# Pairing a minibinder with a thioesterase strand

The surface our binder covers is an exposed beta strand, with a helix near one end and a hydrophobic patch near the other. It belongs to the Tol-pal system-associated acyl-CoA thioesterase from Alphaproteobacteria.

Here is the target: MAESLAGELVGNGHRLFQRVYYEDTDFSGVVYHARYLHFLERGRTDYLRCLGINQSELANASEGKGLAFVVYHMDIGFRGAARMDDVIEILTEPKRATGVRFVLDQTIRSGDRMLIKATVTVAIVDRQGRLTRLPEDVAARFGL

Here is the 81-residue starting binder: GARDIKMEILEDALERNRGVSFRIKIIYRRAIGAPPDEFNLSITVIPLAWENDEDFEEEEEEEEEEDEEVEEVEVEVPVPN

Computed backbone of the complex, before any changes:
Amino acid sequence: MAESLAGELVGNGHRLFQRVYYEDTDFSGVVYHARYLHFLERGRTDYLRCLGINQSELANASEGKGLAFVVYHMDIGFRGAARMDDVIEILTEPKRATGVRFVLDQTIRSGDRMLIKATVTVAIVDRQGRLTRLPEDVAARFGL
Amino acid sequence: GARDIKMEILEDALERNRGVSFRIKIIYRRAIGAPPDEFNLSITVIPLAWENDEDFEEEEEEEEEEDEEVEEVEVEVPVPN
């Protein structure tokens, strides 16, 4: 349904569906390995959006310091490949949230097939790229 | 029993972009006997300035990840598979 563009919260995490298009695949007919990083990013972004955290608004906060979430570590397990017209399910779950960073577990599935299993570590930075602590009102939203 | 992992450092470099220096580390891991298309990549990109941040250092020590760096192999180009 169109109203589910940003996916939906599920438990403590988030689920986003995406369709694979021709541009996501190489001439072998499967999704490029690097393309999965793009899908994972969309999952994280829409998870934050569903929690009420709009990253563009956060980065462009007038008067105050803009903040951004920056991935600095990712462990990506490749377990299978998607093809043109597959619908993939991107799950994002909080694993740990502490001071200046938080850890997310993400998976990508096509039906029952596991394609990607990843752990992603995110830092919070200001406009100068300096580490900052996660604001308390923002941190509270992950406790769900 | 123990499960064996093949591990290889694909990238371990100091890079500079727009006046900011950062460290890039890429580690390939695959369980021995796994299909050739099943593997893990560990990717780290850390600005050098963060290495002096007290909160960052304290939280790094609290990290539960137990992987140790294995014998270093310098690779400037990722190995495609």
């Amino acid at each position: 349904m169109a109203e589910s563009l940003a996916g939906e919260l599920v438990g403590n995490g988030h689920r986003l569906f995406q369709r694979v298009y021709y541009e996501d695949t190489d001439f072998s007919g499967v999704v490029y390995h690097a393309r999965y990083l793009h899908f994972l990013e969309r999952g994280r972004t829409d998870y934050l959006r569903c929690l009420g955290i709009n990253q563009s608004e956060l980065a462009n906060a007038s008067e105050g310091k803009g903040l951004a979430f920056v991935v600095y570590h990712m462990d990506i397990g490749f377990r299978g490949a998607a093809r043109m017209d597959d619908v993939i399910e991107i799950l994002t779950e909080p694993k740990r949230a502490t001071g200046v960073r938080f850890v997310l577990d993400q998976t990508i599935r096509s039906g029952d097939r596991m394609l990607i299993k990843a752990t992603v570590t995110v830092a919070i930075v200001d406009r100068q790229g300096r580490l900052t602590r996660l604001p308390e009102d923002v941190a509270a939203r992950f406790g769900l | 029993g123990a499960r064996d992992i093949k591990m290889e450092i694909l990238e371990d470099a100091l890079e500079r972009n727009r006046g900011v220096s950062f460290r890039i580390k890429i580690i390939y891991r695959r369980a021995i006997g796994a299909p050739p298309d099943e593997f893990n990549l560990s990717i780290t990109v850390i600005p050098l300035a963060w290495e002096n941040d007290e909160d960052f250092e304290e939280e790094e020590e609290e990290e539960e990840e137990e992987d140790e760096e294995v014998e270093e192999v310098e690779v400037e180009v990722p190995v495609p598979n």

Every structure and binding outcome here comes from computation, with no measurement behind it.

At the outset, binder residues 39 to 45 pair with the target strand from Y72 to F78, while binder W50 and F56 rest against the patch. Each trial makes one or two swaps in the parent sequence, our best design so far.

## Trial 1: Positions 29 and 63

We swap R to M at position 29 and E to S at 63. The variant is predicted to bind about as well as the parent sequence, which stays. Neither residue at 29 holds a steady contact. Binder E63 only grazes target R96 and R101, and serine still grazes R101. Binder N40 loses its hydrogen bond to target D75, at little apparent cost.

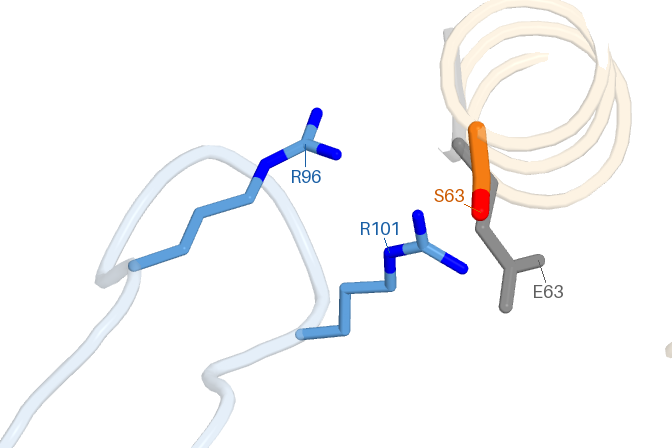
E to S at 63 near target R96 and R101, with the old side chain gray, the new one orange and target residues blue. Throughout, dashed lines are the polar contacts of just the one model drawn; only those that persist from model to model count as bonds in the text.

## Trial 2: Positions 38 and 64

We swap E to V at both 38 and 64. The modelled interface is far less stable, and we discard the variant. Binder E38 had leaned on target R79, while E64 had no steady partner. No reliable pose emerges, so we cannot assign the loss to either swap.

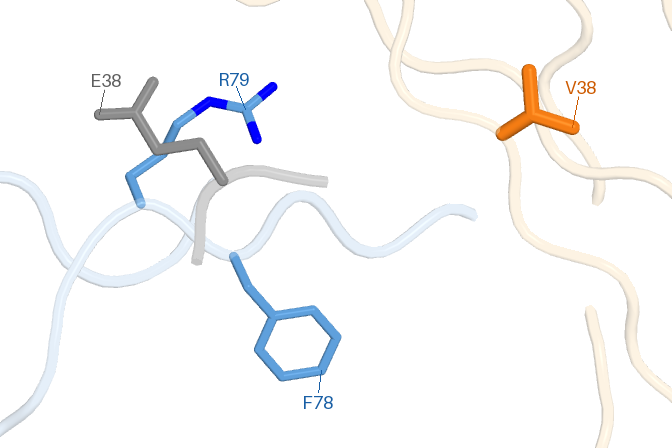
E to V at 38, overlaid on the earlier pose near target F78 and R79.

## Trial 3: Positions 50 and 63

We swap W to F at 50 and E to D at 63. Against the parent sequence, this is probably a much weaker binder, with no dependable pose. Binder W50 had covered target Y72, A123, V125 and L131 and hydrogen-bonded to the G129 backbone. Phenylalanine is smaller and lacks that donor, making it the likelier culprit, though not an isolated one.

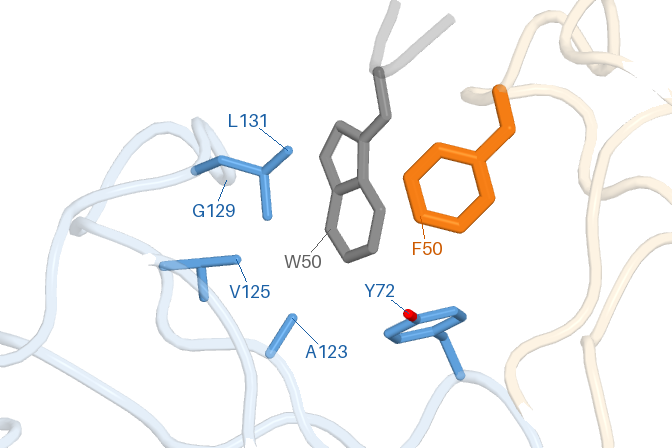
W to F at 50, overlaid on the earlier pose among target Y72, A123, V125, G129 and L131.

## Trial 4: Position 40

We swap N to E at 40. This is predicted to be a far worse binder. Asparagine hydrogen-bonded to target D75 and R79 and touched I76. Glutamate forms a salt bridge with R79, but the pose shifts. Binder S42 gains hydrogen bonds to target H73 and D75, while binder F39 loses its backbone bond to R79, and binder D53 and D55 leave target L131 and V100. The longer side chain may fit poorly despite its attractive charge.

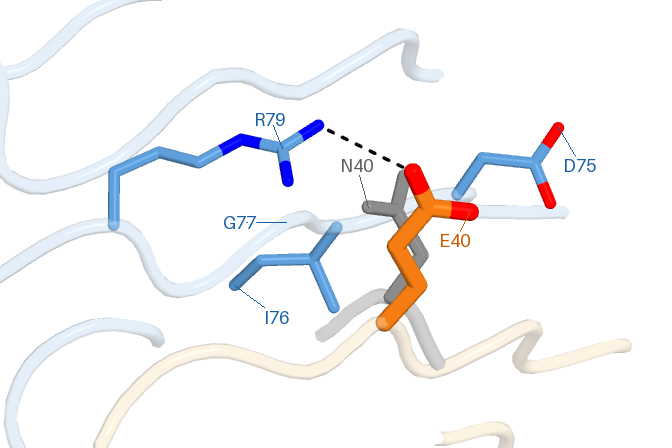
N to E at 40 beside target D75, I76 and R79.

## Trial 5: Positions 39 and 56

We swap F to D at 39 and F to E at 56. The computed interface is much less stable, with no trustworthy pose. Binder F39 had nestled against target H33 and F78, and F56 against target Y72 and L131. Carboxylates presumably suit these ring-rich surfaces badly, but we cannot divide the blame.

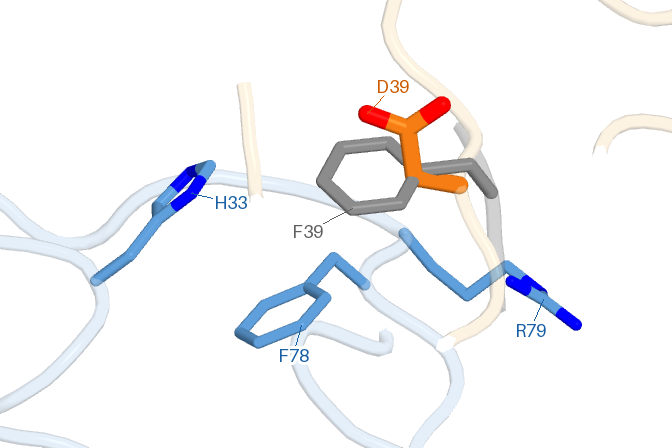
F to D at 39 near target H33, F78 and R79.

## Trial 6: Position 42

We swap S to T at 42. Predicted binding is far weaker than the parent sequence's, and the pose becomes uncertain. Serine only brushes target H73, M74 and D75, so its contacts do not explain the drop. Perhaps the added methyl crowds the paired strands.

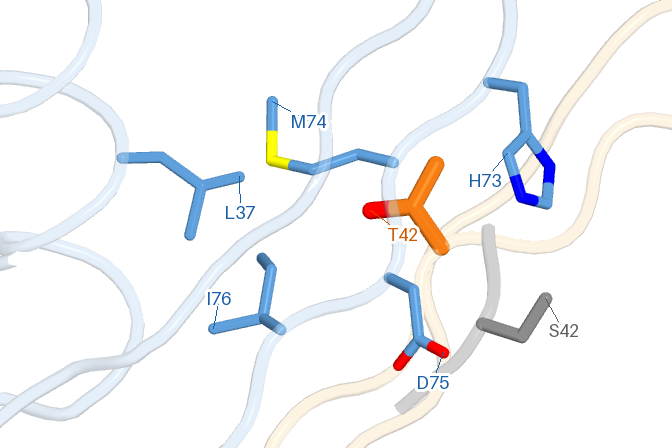
S to T at 42, overlaid on the earlier pose beside target H73, M74 and D75.

## Trial 7: Position 72

We swap E to V at the binder's position 72. The variant is predicted to be a better binder and becomes the parent sequence. Neither side chain steadily touches the target. Elsewhere, binder S42 replaces N40 in hydrogen-bonding to target D75, and binder E59 settles against target H73. Valine favors strands, so it may help indirectly by steadying the binder's third strand.

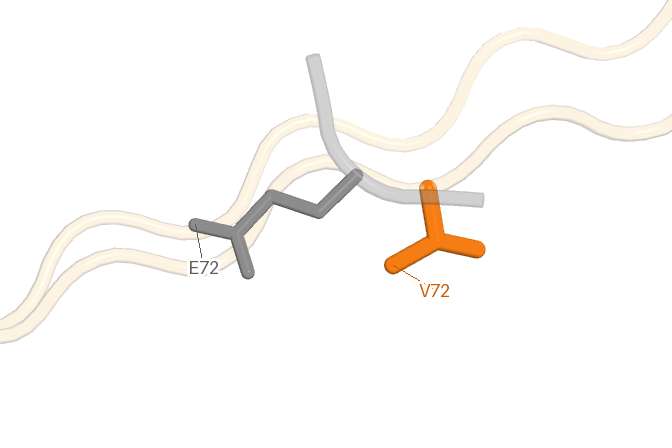
E to V at binder position 72, with the old binder overlaid on the new pose and no target residue close enough to draw.

## Trial 8: Positions 1 and 59

We swap G to V at 1 and E to N at 59. The modelled interface is about as stable as before, so the parent sequence stands. Position 1 loses a faint touch on target H33. Binder N59 still lies against target H73, trading the salt bridge with R101 for a hydrogen bond to H73. Binder R3 also meets target Y32. The salt bridge looks replaceable.

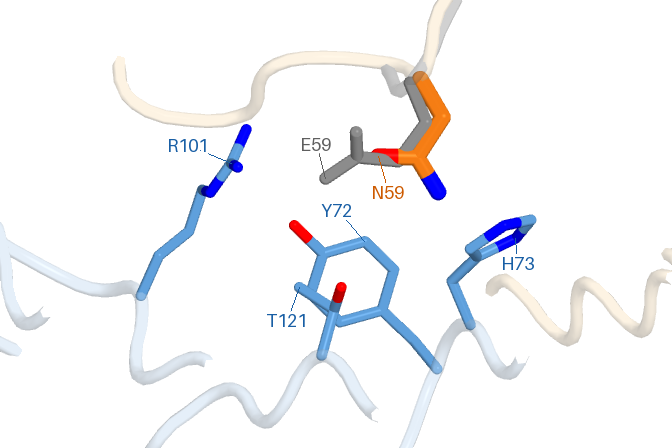
E to N at 59 near target Y72, H73 and R101.

## Trial 9: Positions 16 and 40

We swap R to N at 16 and N to Q at 40. The variant is expected to bind much more weakly and has no reliable pose. Binder R16 had formed a salt bridge with target E41, and N40 a hydrogen bond with target R79. Lengthening residue 40 again accompanies a large drop, although removing the arginine could also be responsible.

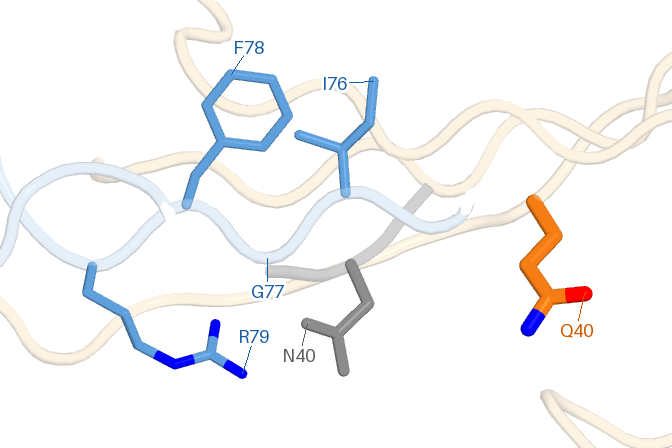
N to Q at 40, overlaid on the earlier pose near target I76, F78 and R79.

## Trial 10: Positions 8 and 45

We swap E to Q at 8 and V to I at 45. The prediction is roughly equal binding, and we keep the parent sequence. Binder Q8 rests on target A34 as glutamate did, suggesting that charge matters little there. Binder I45 preserves the backbone hydrogen bond to target Y72.

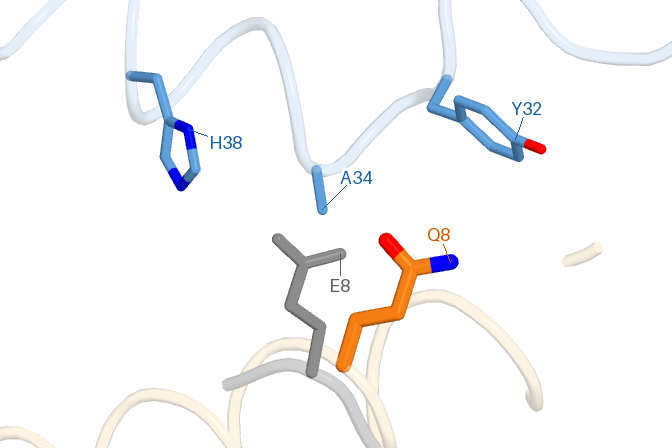
E to Q at 8 near target Y32, A34 and H38.

## Trial 11: Positions 45 and 53

We swap V to R at 45 and D to Y at 53. Computed interface stability hardly moves, and neither swap is kept. Even arginine maintains the bond to target Y72, as suits a contact made through the backbone. Tyrosine gives up aspartate's contact with target L131. Meanwhile binder E8 engages target Y32 and H33, and binder I5 leaves target A34 and F78.

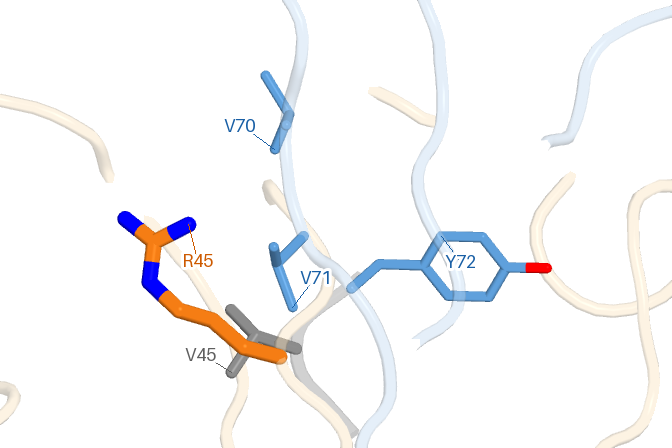
V to R at 45 beside target V70, V71 and Y72.

## Trial 12: Position 57

We swap E to D at 57. This is probably as good a binder as the parent sequence, which remains. The shorter acid loses the salt bridge with target R101 but retains a backbone hydrogen bond to it. The charge pair seems to contribute little.

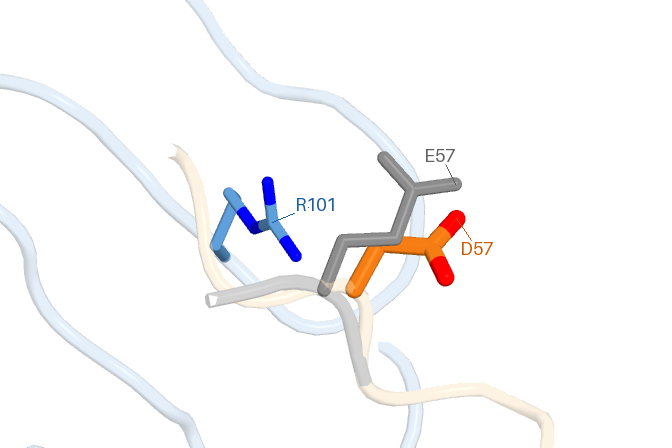
E to D at 57 beside target R101.

## Trial 13: Position 1

We swap G to S at 1. Predicted binding is about the same, and we keep glycine. Its light touch on target H33 disappears, as do binder I5's contacts with target A34 and F78. The binder's N-terminal end appears to carry little of the interface.

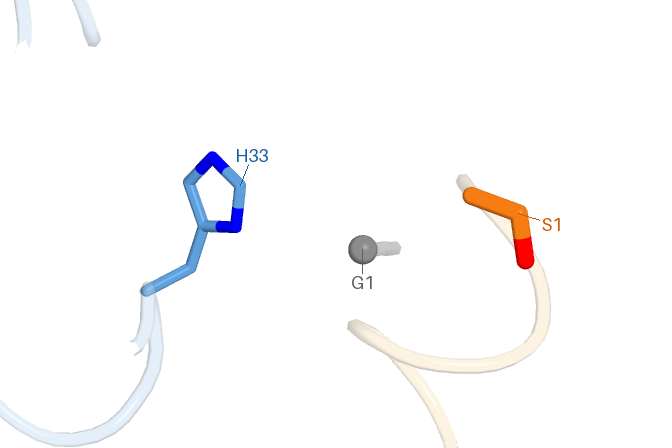
G to S at 1 near target H33.

## Trial 14: Positions 39 and 43

We swap F to D at 39 and I to R at 43. The modelled interface is far less stable, and no convincing pose remains. Binder F39 had supplied a ring against target H33 and F78, and I43 backbone bonds to target H73 and M74. Both variants with aspartate at 39 fare badly, which implicates it, though each carries a second swap.

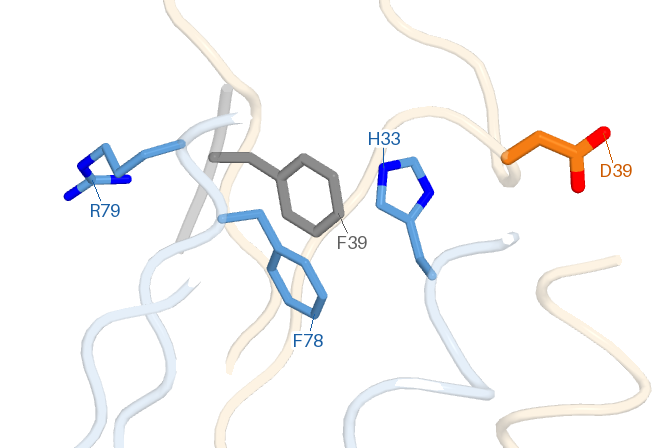
F to D at 39, overlaid on the earlier pose near target H33, F78 and R79.

## Trial 15: Positions 11 and 59

We swap E to R at 11 and E to P at 59. The variant is predicted to be the stronger binder and becomes the parent sequence. Position 11 has no steady contact either way. Proline gives up the salt bridge with target R101 and lies against both Y72 and H73. Binder E57 gains a backbone hydrogen bond to target Y72, and binder E62 meets target D75 despite their like charges. Proline may stiffen the loop usefully, but neither swap is tested alone.

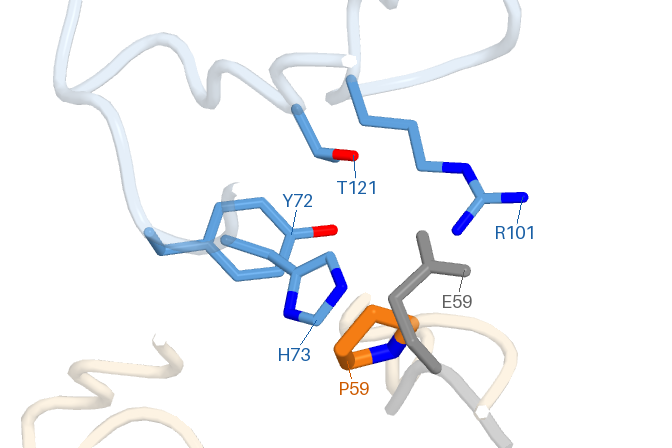
E to P at 59 near target Y72, H73 and R101.

## Trial 16: Position 38

We swap E to V at 38. The variant is expected to bind about as well as the parent sequence, which stays. Valine leans on target R79 just as glutamate does, so the charge seems unnecessary. This casts suspicion on position 64 in trial 2, although the parent sequence has since changed.

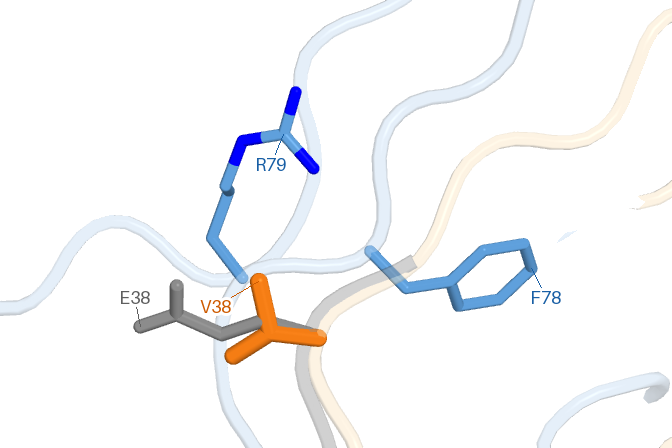
E to V at 38 beside target F78 and R79.

## What this target wants

The best design comes from trial 15: GARDIKMEILRDALERNRGVSFRIKIIYRRAIGAPPDEFNLSITVIPLAWENDEDFEEPEEEEEEEDEEVEVVEVEVPVPN

It carries E to R at 11, E to P at 59 and E to V at 72. Its modelled interface is confident, and it is predicted to bind far better than the start.

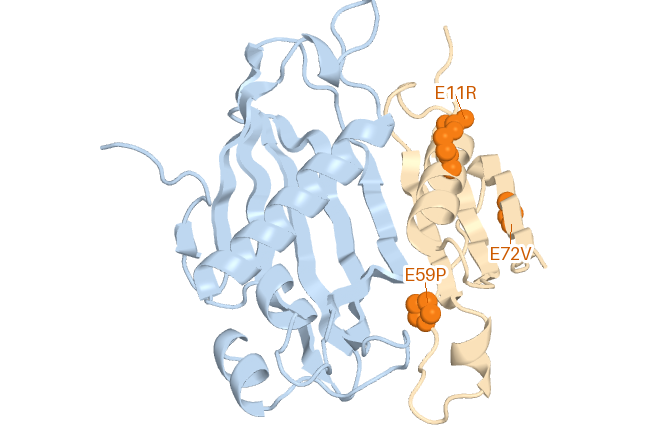
The final complex, with the target pale blue, the binder pale orange and side chains that differ from the start as orange spheres.

The predictions favor a binder strand, residues 39 to 45, paired backbone to backbone with target Y72 through F78. They favor short polar side chains on it, with N40 facing target R79 and S42 facing D75. Aromatics appear to anchor both ends: binder F39 on target H33 and F78, and binder W50 and F56 around target Y72 and L131. Binder R16 pairs with target E41, and the favored design also has proline at 59 and a strand-friendly valine at 72.

Binder positions 1, 8, 38, 45, 53 and 57 tolerate the swaps tried, and individual salt bridges to target R101 look dispensable. The predictions argue against glutamate at 40 and threonine at 42. Less certainly, because these swaps come in pairs, they also discourage glutamine at 40, a smaller ring at 50, and acids in place of the phenylalanines.